Designing a nanobody against a Bet v I/Major latex protein domain

The target is a Bet v I/Major latex protein domain-containing protein from Magnoliidae, possibly just one domain of it: MAAAKGFTLELESPVAPRRLFHASVTDAHNLIPKIMARVVVSGEMIQGNGEVGSVKQFKFTEVIPFKHVSERVDQLDKEKLHYSYSVIEGANVGTKLLSSVYHIKFEPSGTIEEGCSYKLSAEYTPMEGQEVTDEDVQTGKQGALGMVKAVEGYLLANPDVYA

The binder starts as this nanobody: QVQLVESGGGLVQAGGSLRLSCAASGFLGDFPEMAWYRQAPGKEREWVAAILIDLGYKRYADSVKGRFTISRDNAKNTVYLQMNSLKPEDTAVYYCNVKNQTPNGELENYWGQGTQVTVSA

Backbone model:
């Protein structure tokens, strides 16, 4: 039986939880193409208006070996700052992976005043006959880390944005 | 500022191999891509290979696929270009390049000084 694999990523940020949530979740399709232009060409809400069931699509530059990903919003709690989504196209879904699911929580930091404790978990389920390797998991982790660090860096450099 | 130092160039017989190194120092920004370009005498500089550092995705020009391999040192911001089955037409100055971006999303592009590769018939 092929087992699901995944990772948990935690980081402490001086950016406040609601500010980081808005930049990396609710406005991400607008922000990410601006601040990650080397990697992301565009972001678009291709279905819905951001609520559960909505689909976001991000298109990539040639540095990424696939053209886009489509993400379905599975959970969005703007009060608790909980977000979950499933990749439904791209990033090996439909070839190597049956499913790719992410859960993100934004909480007050226990160590940085007015900061955020950012916790992300990812779960990868392989397609029949496939295996999720440690390299696959590490690539996913580095991508997730890269995105949140880019958003954090932008927000620290631009204190008025989403203030 | 990113500083790039290439090494490993030289003279080699056709069919031989050479390994180039590029060490990057300084602030690399987010999702840096390191690449090799080359410029033969009388020709324009052309892209050879690239690696997206953190994710490890690699790309190659058609003219070098199967012969050249780009790789990185896991412990350092250093990339290598292993060049096998060298041909006289691979003779060129090889340049290391880093493309990254600032926190505001502004694109940046840095070049090394180059290292000469000469492939004799």
């Amino acid at each position: 039986m092929a087992a699901a694999k995944g990772f948990t990523l935690e980081l402490e940020s001086p950016v406040a939880p609601r500010r980081l949530f808005h930049a990396s979740v609710t406005d991400a399709h607008n922000l990410i193409p601006k601040i990650m232009a080397r990697v992301v060409v565009s972001g678009e809400m291709i279905q819905g208006n951001g609520e559960v069931g909505s689909v976001k699509q991000f298109k990539f530059t040639e540095v990424i070996p696939f053209k886009h990903v489509s993400e379905r919003v599975d959970q969005l709690d703007k009060e608790k700052l909980h977000y979950s989504y499933s990749v439904i196209e791209g990033a090996n879904v439909g070839t190597k992976l049956l499913s790719s699911v992410y859960h993100i929580k934004f909480e007050p930091s226990g160590t940085i005043e007015e900061g955020c404790s950012y916790k992300l978990s990812a779960e990868y389920t392989p397609m029949e006959g496939q295996e999720v390797t440690d390299e696959d998991v590490q690539t996913g982790k580095q991508g997730a880390l890269g995105m949140v660090k880019a958003v954090e860096g932008y927000l620290l450099a631009n204190p008025d944005v989403y203030a | 500022q990113v500083q790039l130092v290439e090494s490993g160039g030289g003279l080699v017989q056709a069919g031989g191999s050479l390994r180039l190194s590029c060490a990057a120092s300084g602030f690399l920004g987010d999702f840096p891509e390191m690449a090799w370009y080359r410029q033969a005498p009388g020709k324009e500089r052309e892209w050879v290979a690239a690696i997206l550092i953190d994710l490890g995705y690699k790309r190659y020009a058609d003219s070098v696929k199967g012969r050249f391999t780009i790789s990185r040192d896991n412990a350092k911001n250093t990339v290598y270009l292993q060049m096998n089955s060298l041909k006289p037409e691979d003779t060129a100055v090889y340049y290391c390049n880093v493309k990254n971006q600032t926190p505001n999303g502004e694109l940046e592009n840095y070049w090394g000084q180059g290292t000469q590769v000469t492939v004799s018939a």

The site combines the target's Lys34 to Val39 stretch, its Glu62 to Phe66 loop, and a helical face running from Thr139 toward Asn158. Numbering is sequential along each chain, with no antibody scheme, and CDR1 to CDR3 are the nanobody's binding loops. Every structure and outcome here is predicted by computation, and none is measured.

Q: What do F31H in CDR1 and Q101N in CDR3 do together?

A: They are predicted to weaken binding greatly. The binder's Phe31 rests against target Met36, Val39, Gly143 and Gly146. Histidine adds a hydrogen bond to the Gly146 backbone but loses Val39 and Gly143. The shorter Asn101 gives up glutamine's hydrogen bonds to the target backbone at Ile35, Ala37 and Arg38. Either loss could matter.

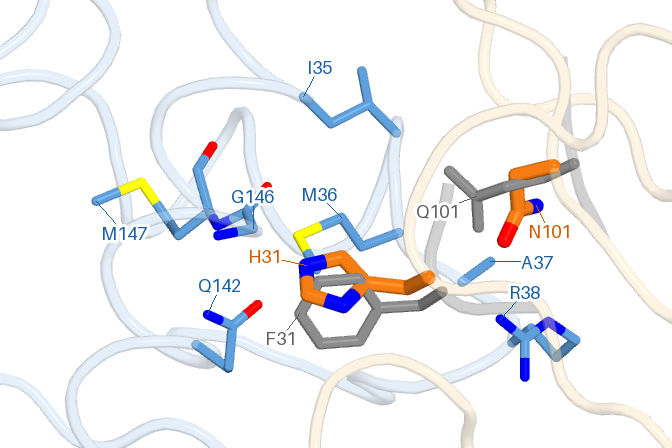
F31H and Q101N near target Met36, Arg38 and Gly146, with old side chains gray, new ones orange and target residues blue. Here and below, any dashes link polar atoms that lie close in one sampled model; the text goes by what most predictions agree on, which may be fewer bonds.

Q: What about reversing a charge in CDR2 with D54K?

A: This is predicted to strengthen binding, and it becomes the best design so far. Both side chains only graze target Gln142, so the contacts do not explain the gain.

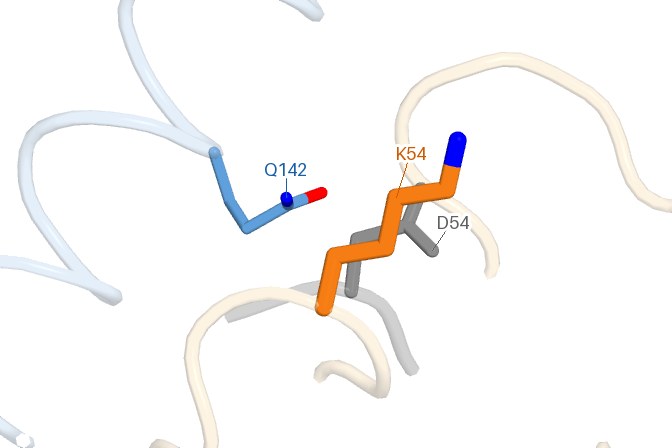
D54K beside target Gln142.

Q: How do L55D in CDR2 and L107V in CDR3 fare?

A: Predicted binding weakens sharply, and the binder cannot be placed reliably. Its Leu55 normally lies against target Thr139 and Gln142, and its Leu107 against Arg38. Burying a charge or shortening a packing side chain could be responsible.

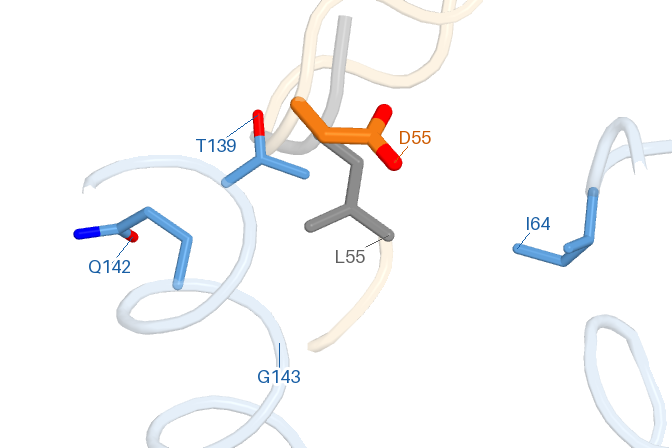
L55D laid onto the earlier pose, near target Thr139 and Gln142.

Q: Suppose E33D in CDR1 comes with K99D in CDR3?

A: The pair is predicted to weaken binding greatly. Binder Asp99 gains a salt bridge to target Arg38, while the shortened Asp33 loses its own. The pose shifts, bringing binder Trp47 and Ala50 onto target Val63 and taking Phe31 off Met36, Val39 and Gly143. The new charge pair apparently cannot make up for the disruption.

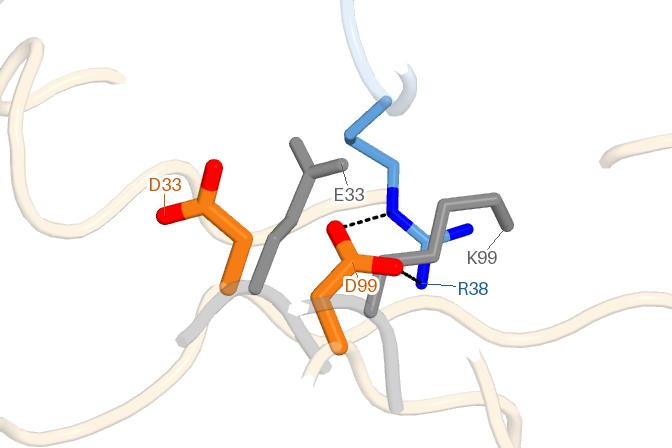
K99D and E33D around target Arg38, with the old binder laid onto the new pose.

Q: What happens with L52I in CDR2?

A: It is predicted to weaken binding. Both isomers touch target Val63. Elsewhere, binder Asp30 gains target Ala150, and Gln101 stops packing against Arg38. Branching nearer the backbone may fit less well, though the local contacts show no difference.

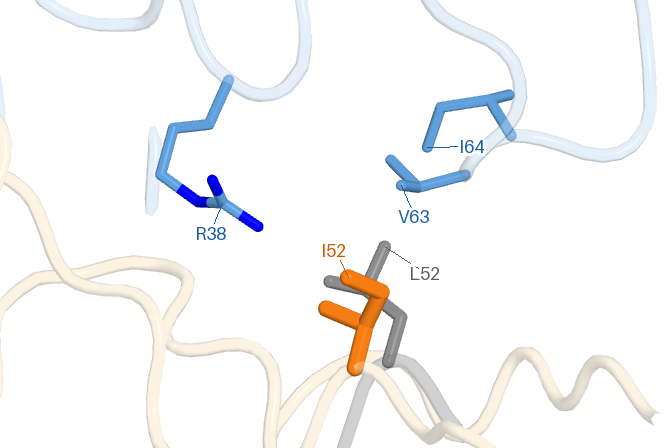
L52I near target Val63 and Ile64.

Q: And R59K, also in CDR2?

A: Predicted binding becomes much weaker. Binder Arg59 lies against target Glu62 and Val63, which lysine hardly reaches, and the distant changes of the previous step recur. Since the charge is preserved, arginine's length and flat tip probably matter.

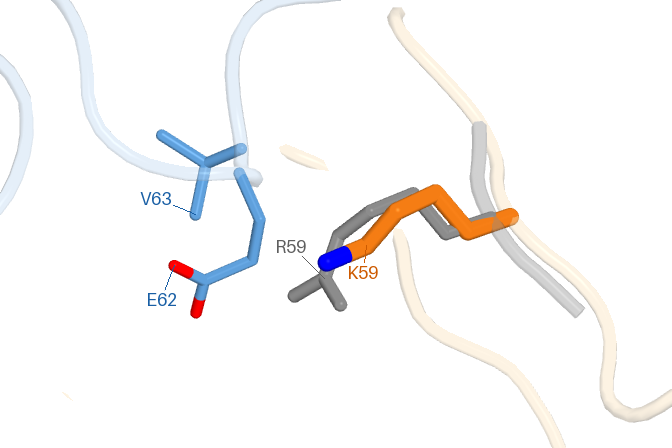
R59K beside target Glu62 and Val63.

Q: Where do L55K in CDR2 and P103E in CDR3 lead?

A: They are predicted to weaken binding severely, leaving no dependable pose. Charges replace the binder's nonpolar contacts with the target helix, Leu55 at Thr139 and Gln142, and Pro103 at Gly153. This face may tolerate charge poorly at those spots, but neither replacement is tested alone.

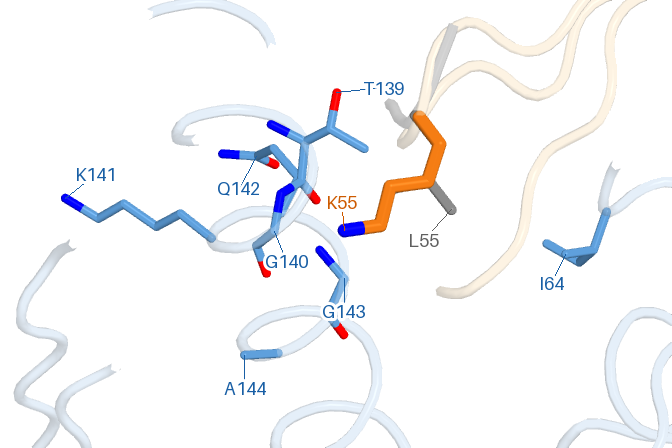
L55K laid onto the earlier pose, near target Thr139 and Gln142.

Q: What comes of F31Y in CDR1 with L107F in CDR3?

A: This step is predicted to weaken binding. The hydroxyl-bearing Tyr31 trades packing against target Gly143 for a hydrogen bond to its backbone, and Phe107 covers Ala37 as well as Arg38. Binder Gln101 gains a bond to the target's Lys34 backbone but loses its hold on Met36 and Arg38, which may outweigh the additions.

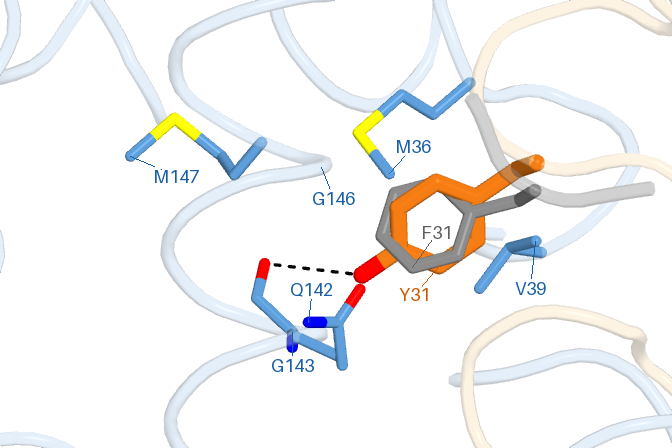
F31Y among target Met36, Val39, Gly143 and Gly146.

Q: What if D30G in CDR1 accompanies L52I?

A: Binding is predicted to weaken greatly. Glycine loses Asp30's contact with target Lys149, while Ile52 stays on Val63. Binder Arg59 also loses target Glu62, and Gln101 loses Arg38. The drop exceeds that of L52I alone, suggesting a further cost from glycine, perhaps through lost packing or a looser loop.

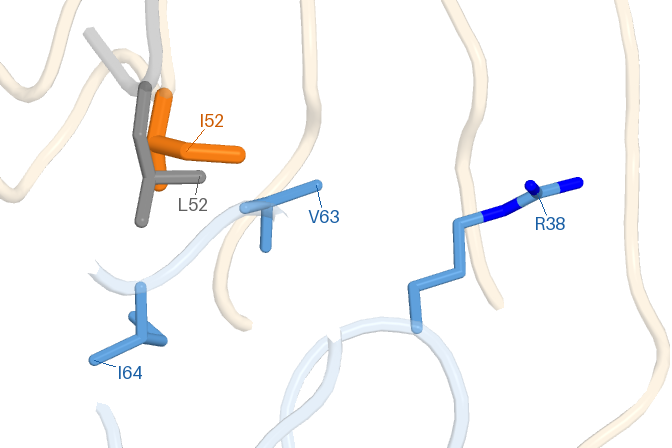
L52I with target Arg38, Val63 and Ile64.

Q: How about L52Y in CDR2 with Q101D in CDR3?

A: A large weakening is predicted. The bulkier Tyr52 reaches target Val39 and Ile64 besides Val63, but binder Phe31 loses Val39 and Gly143, possibly through crowding. Asp101 keeps the bond to the target's Arg38 backbone and drops the one to Ala37. Binder Arg59 gains a salt bridge to target Glu62 but leaves Val63.

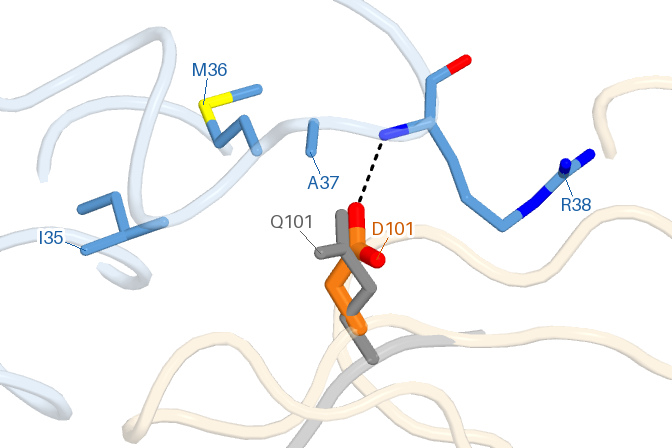
Q101D beside target Ile35 to Arg38.

Q: What follows from D30V in CDR1 and N100D in CDR3?

A: They are predicted to strengthen binding, and both join Lys54 in the best design so far. Where Asp30 meets only target Lys149, Val30 also covers Gly146 and Ala150, small residues that suit a nonpolar partner. Binder Asn100 brushes target Arg38, and Asp100 makes no lasting contact. Valine offers the clearer explanation, though the effects are not separated.

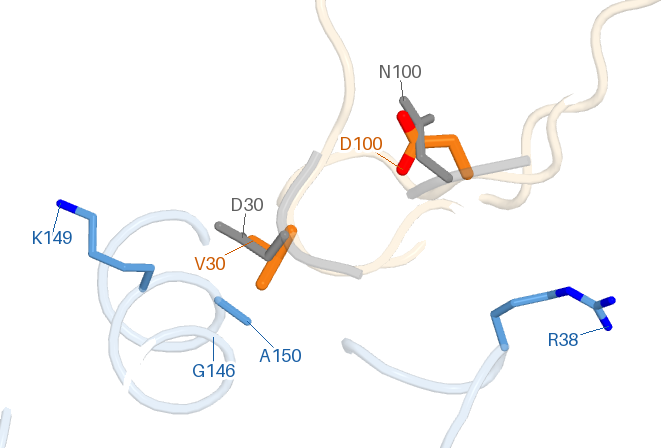
D30V and N100D with target Arg38, Gly146, Lys149 and Ala150.

Q: What do K99G and G105L do in CDR3?

A: Predicted binding is about unchanged, and neither is kept. Removing binder Lys99 takes away both packing and a like charge beside target Arg38. Leu105 settles against target Lys34, Ile35 and Tyr154, where glycine offers little. Hydrogen bonds rearrange, with binder Asp100 gaining one to Arg38 and Asn104 losing its bond to Asn158. Gains and losses may cancel.

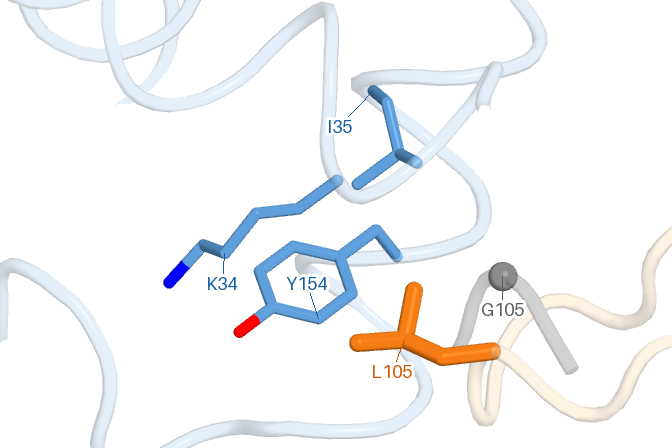
G105L beside target Lys34, Ile35 and Tyr154.

Q: How does CDR2 respond to L52I with K54L?

A: The pair is predicted to weaken binding. Ile52 still meets target Val63, and Leu54, like lysine, only skims Gln142. The contacts explain little, but the result agrees with L52I alone.

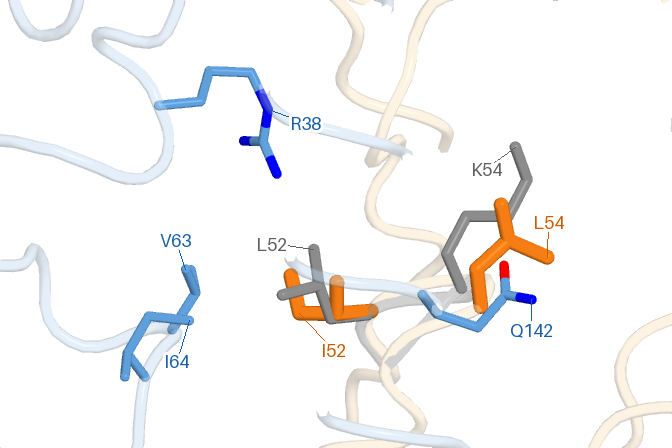
L52I and K54L with target Val63 and Gln142.

Q: What of R59N in CDR2 with K99Q in CDR3?

A: They are predicted to weaken binding greatly. Gln99 replaces a like-charge encounter with a hydrogen bond to target Arg38. The short Asn59, however, loses arginine's packing against target Glu62 and Val63 and its bond to the Glu62 backbone. Given R59K, that is the likelier cause.

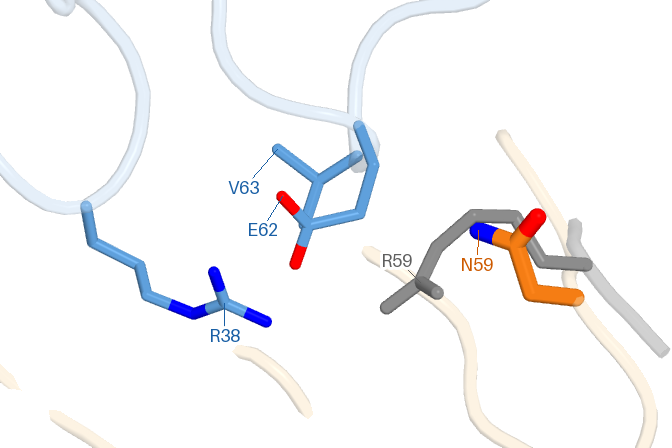
R59N near target Glu62 and Val63.

Q: What happens when K54R in CDR2 joins L107F in CDR3?

A: This step is predicted to strengthen binding, and both replacements are kept. Unlike lysine, Arg54 hydrogen-bonds to target Gln142 and lies against it and Gly146. Phe107 adds target Ala37 to leucine's contact with Arg38. The backbones of binder Asp100 and Glu108 also bond to Arg38, although Phe31 loses Gly143 and Gln101 its bond to Ile35. Either replacement, or both, may supply the gain.

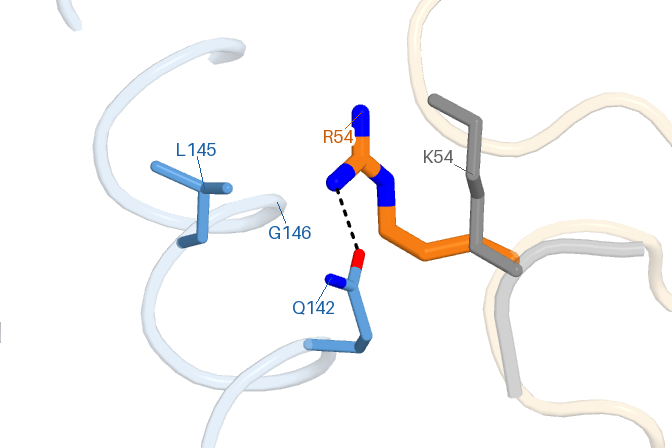
K54R beside target Gln142, Leu145 and Gly146.

Q: How do F31Q in CDR1 and L52R in CDR2 turn out?

A: They are predicted to weaken binding greatly, with no reliable placement of the binder, and neither is kept. In the best design so far, binder Phe31 rests against target Met36, Val39 and Gly146, and binder Leu52 against target Val63. Polar glutamine and charged arginine probably suit these nonpolar patches poorly, though their effects cannot be told apart.

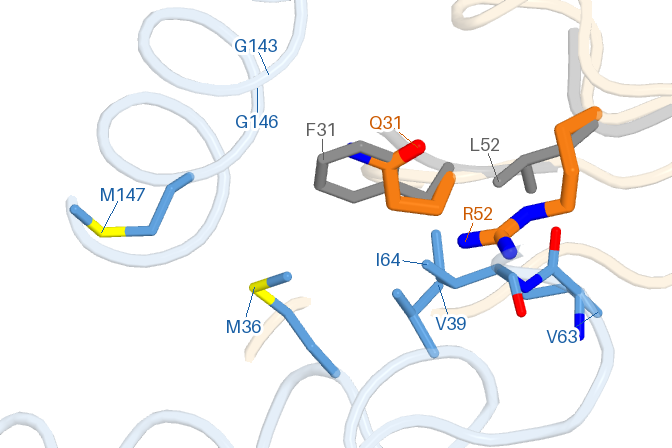
F31Q and L52R laid onto the earlier pose, near target Met36, Val39, Val63 and Gly146.

The best design overall carries D30V, D54R, N100D and L107F, and is predicted to bind far more strongly than the start, with a confidently modelled interface: QVQLVESGGGLVQAGGSLRLSCAASGFLGVFPEMAWYRQAPGKEREWVAAILIRLGYKRYADSVKGRFTISRDNAKNTVYLQMNSLKPEDTAVYYCNVKDQTPNGEFENYWGQGTQVTVSA

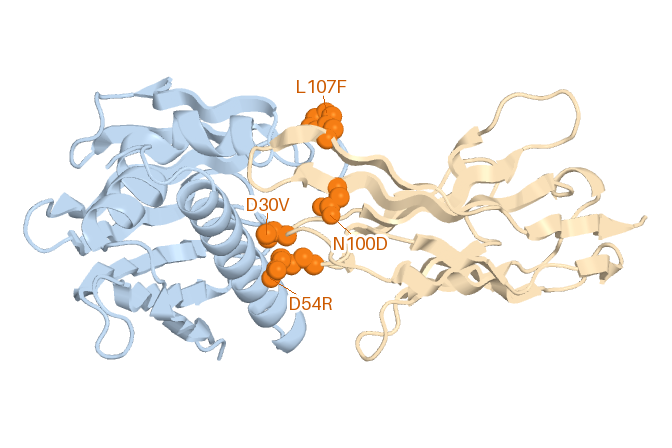
The final complex, with the target pale blue, the binder pale orange and side chains that differ from the start as orange spheres.

Along the target helix, the predictions favor nonpolar binder side chains: Val30 over Gly146 to Ala150, Phe31 bridging to Met36 and Val39, Leu55 at Gln142 and Pro103 at Gly153. Binder Arg54 and Asn104 add hydrogen bonds to Gln142 and Asn158. At the target's Glu62 to Pro65 loop, the predictions favor Leu52 and the long Arg59, alongside the unvaried Tyr57. Around target Ala37 and Arg38, they favor the reach of Gln101, the broad ring of Phe107 and hydrogen bonds from the CDR3 backbone.

The clearest things to avoid in the binder are isoleucine at 52 and a shorter side chain at 59. Paired replacements also argue against charge at 55, glycine at 30, more polar residues at 31 and shortening 101. A new hydrogen bond or salt bridge is no assurance of a predicted gain when existing packing is lost with it.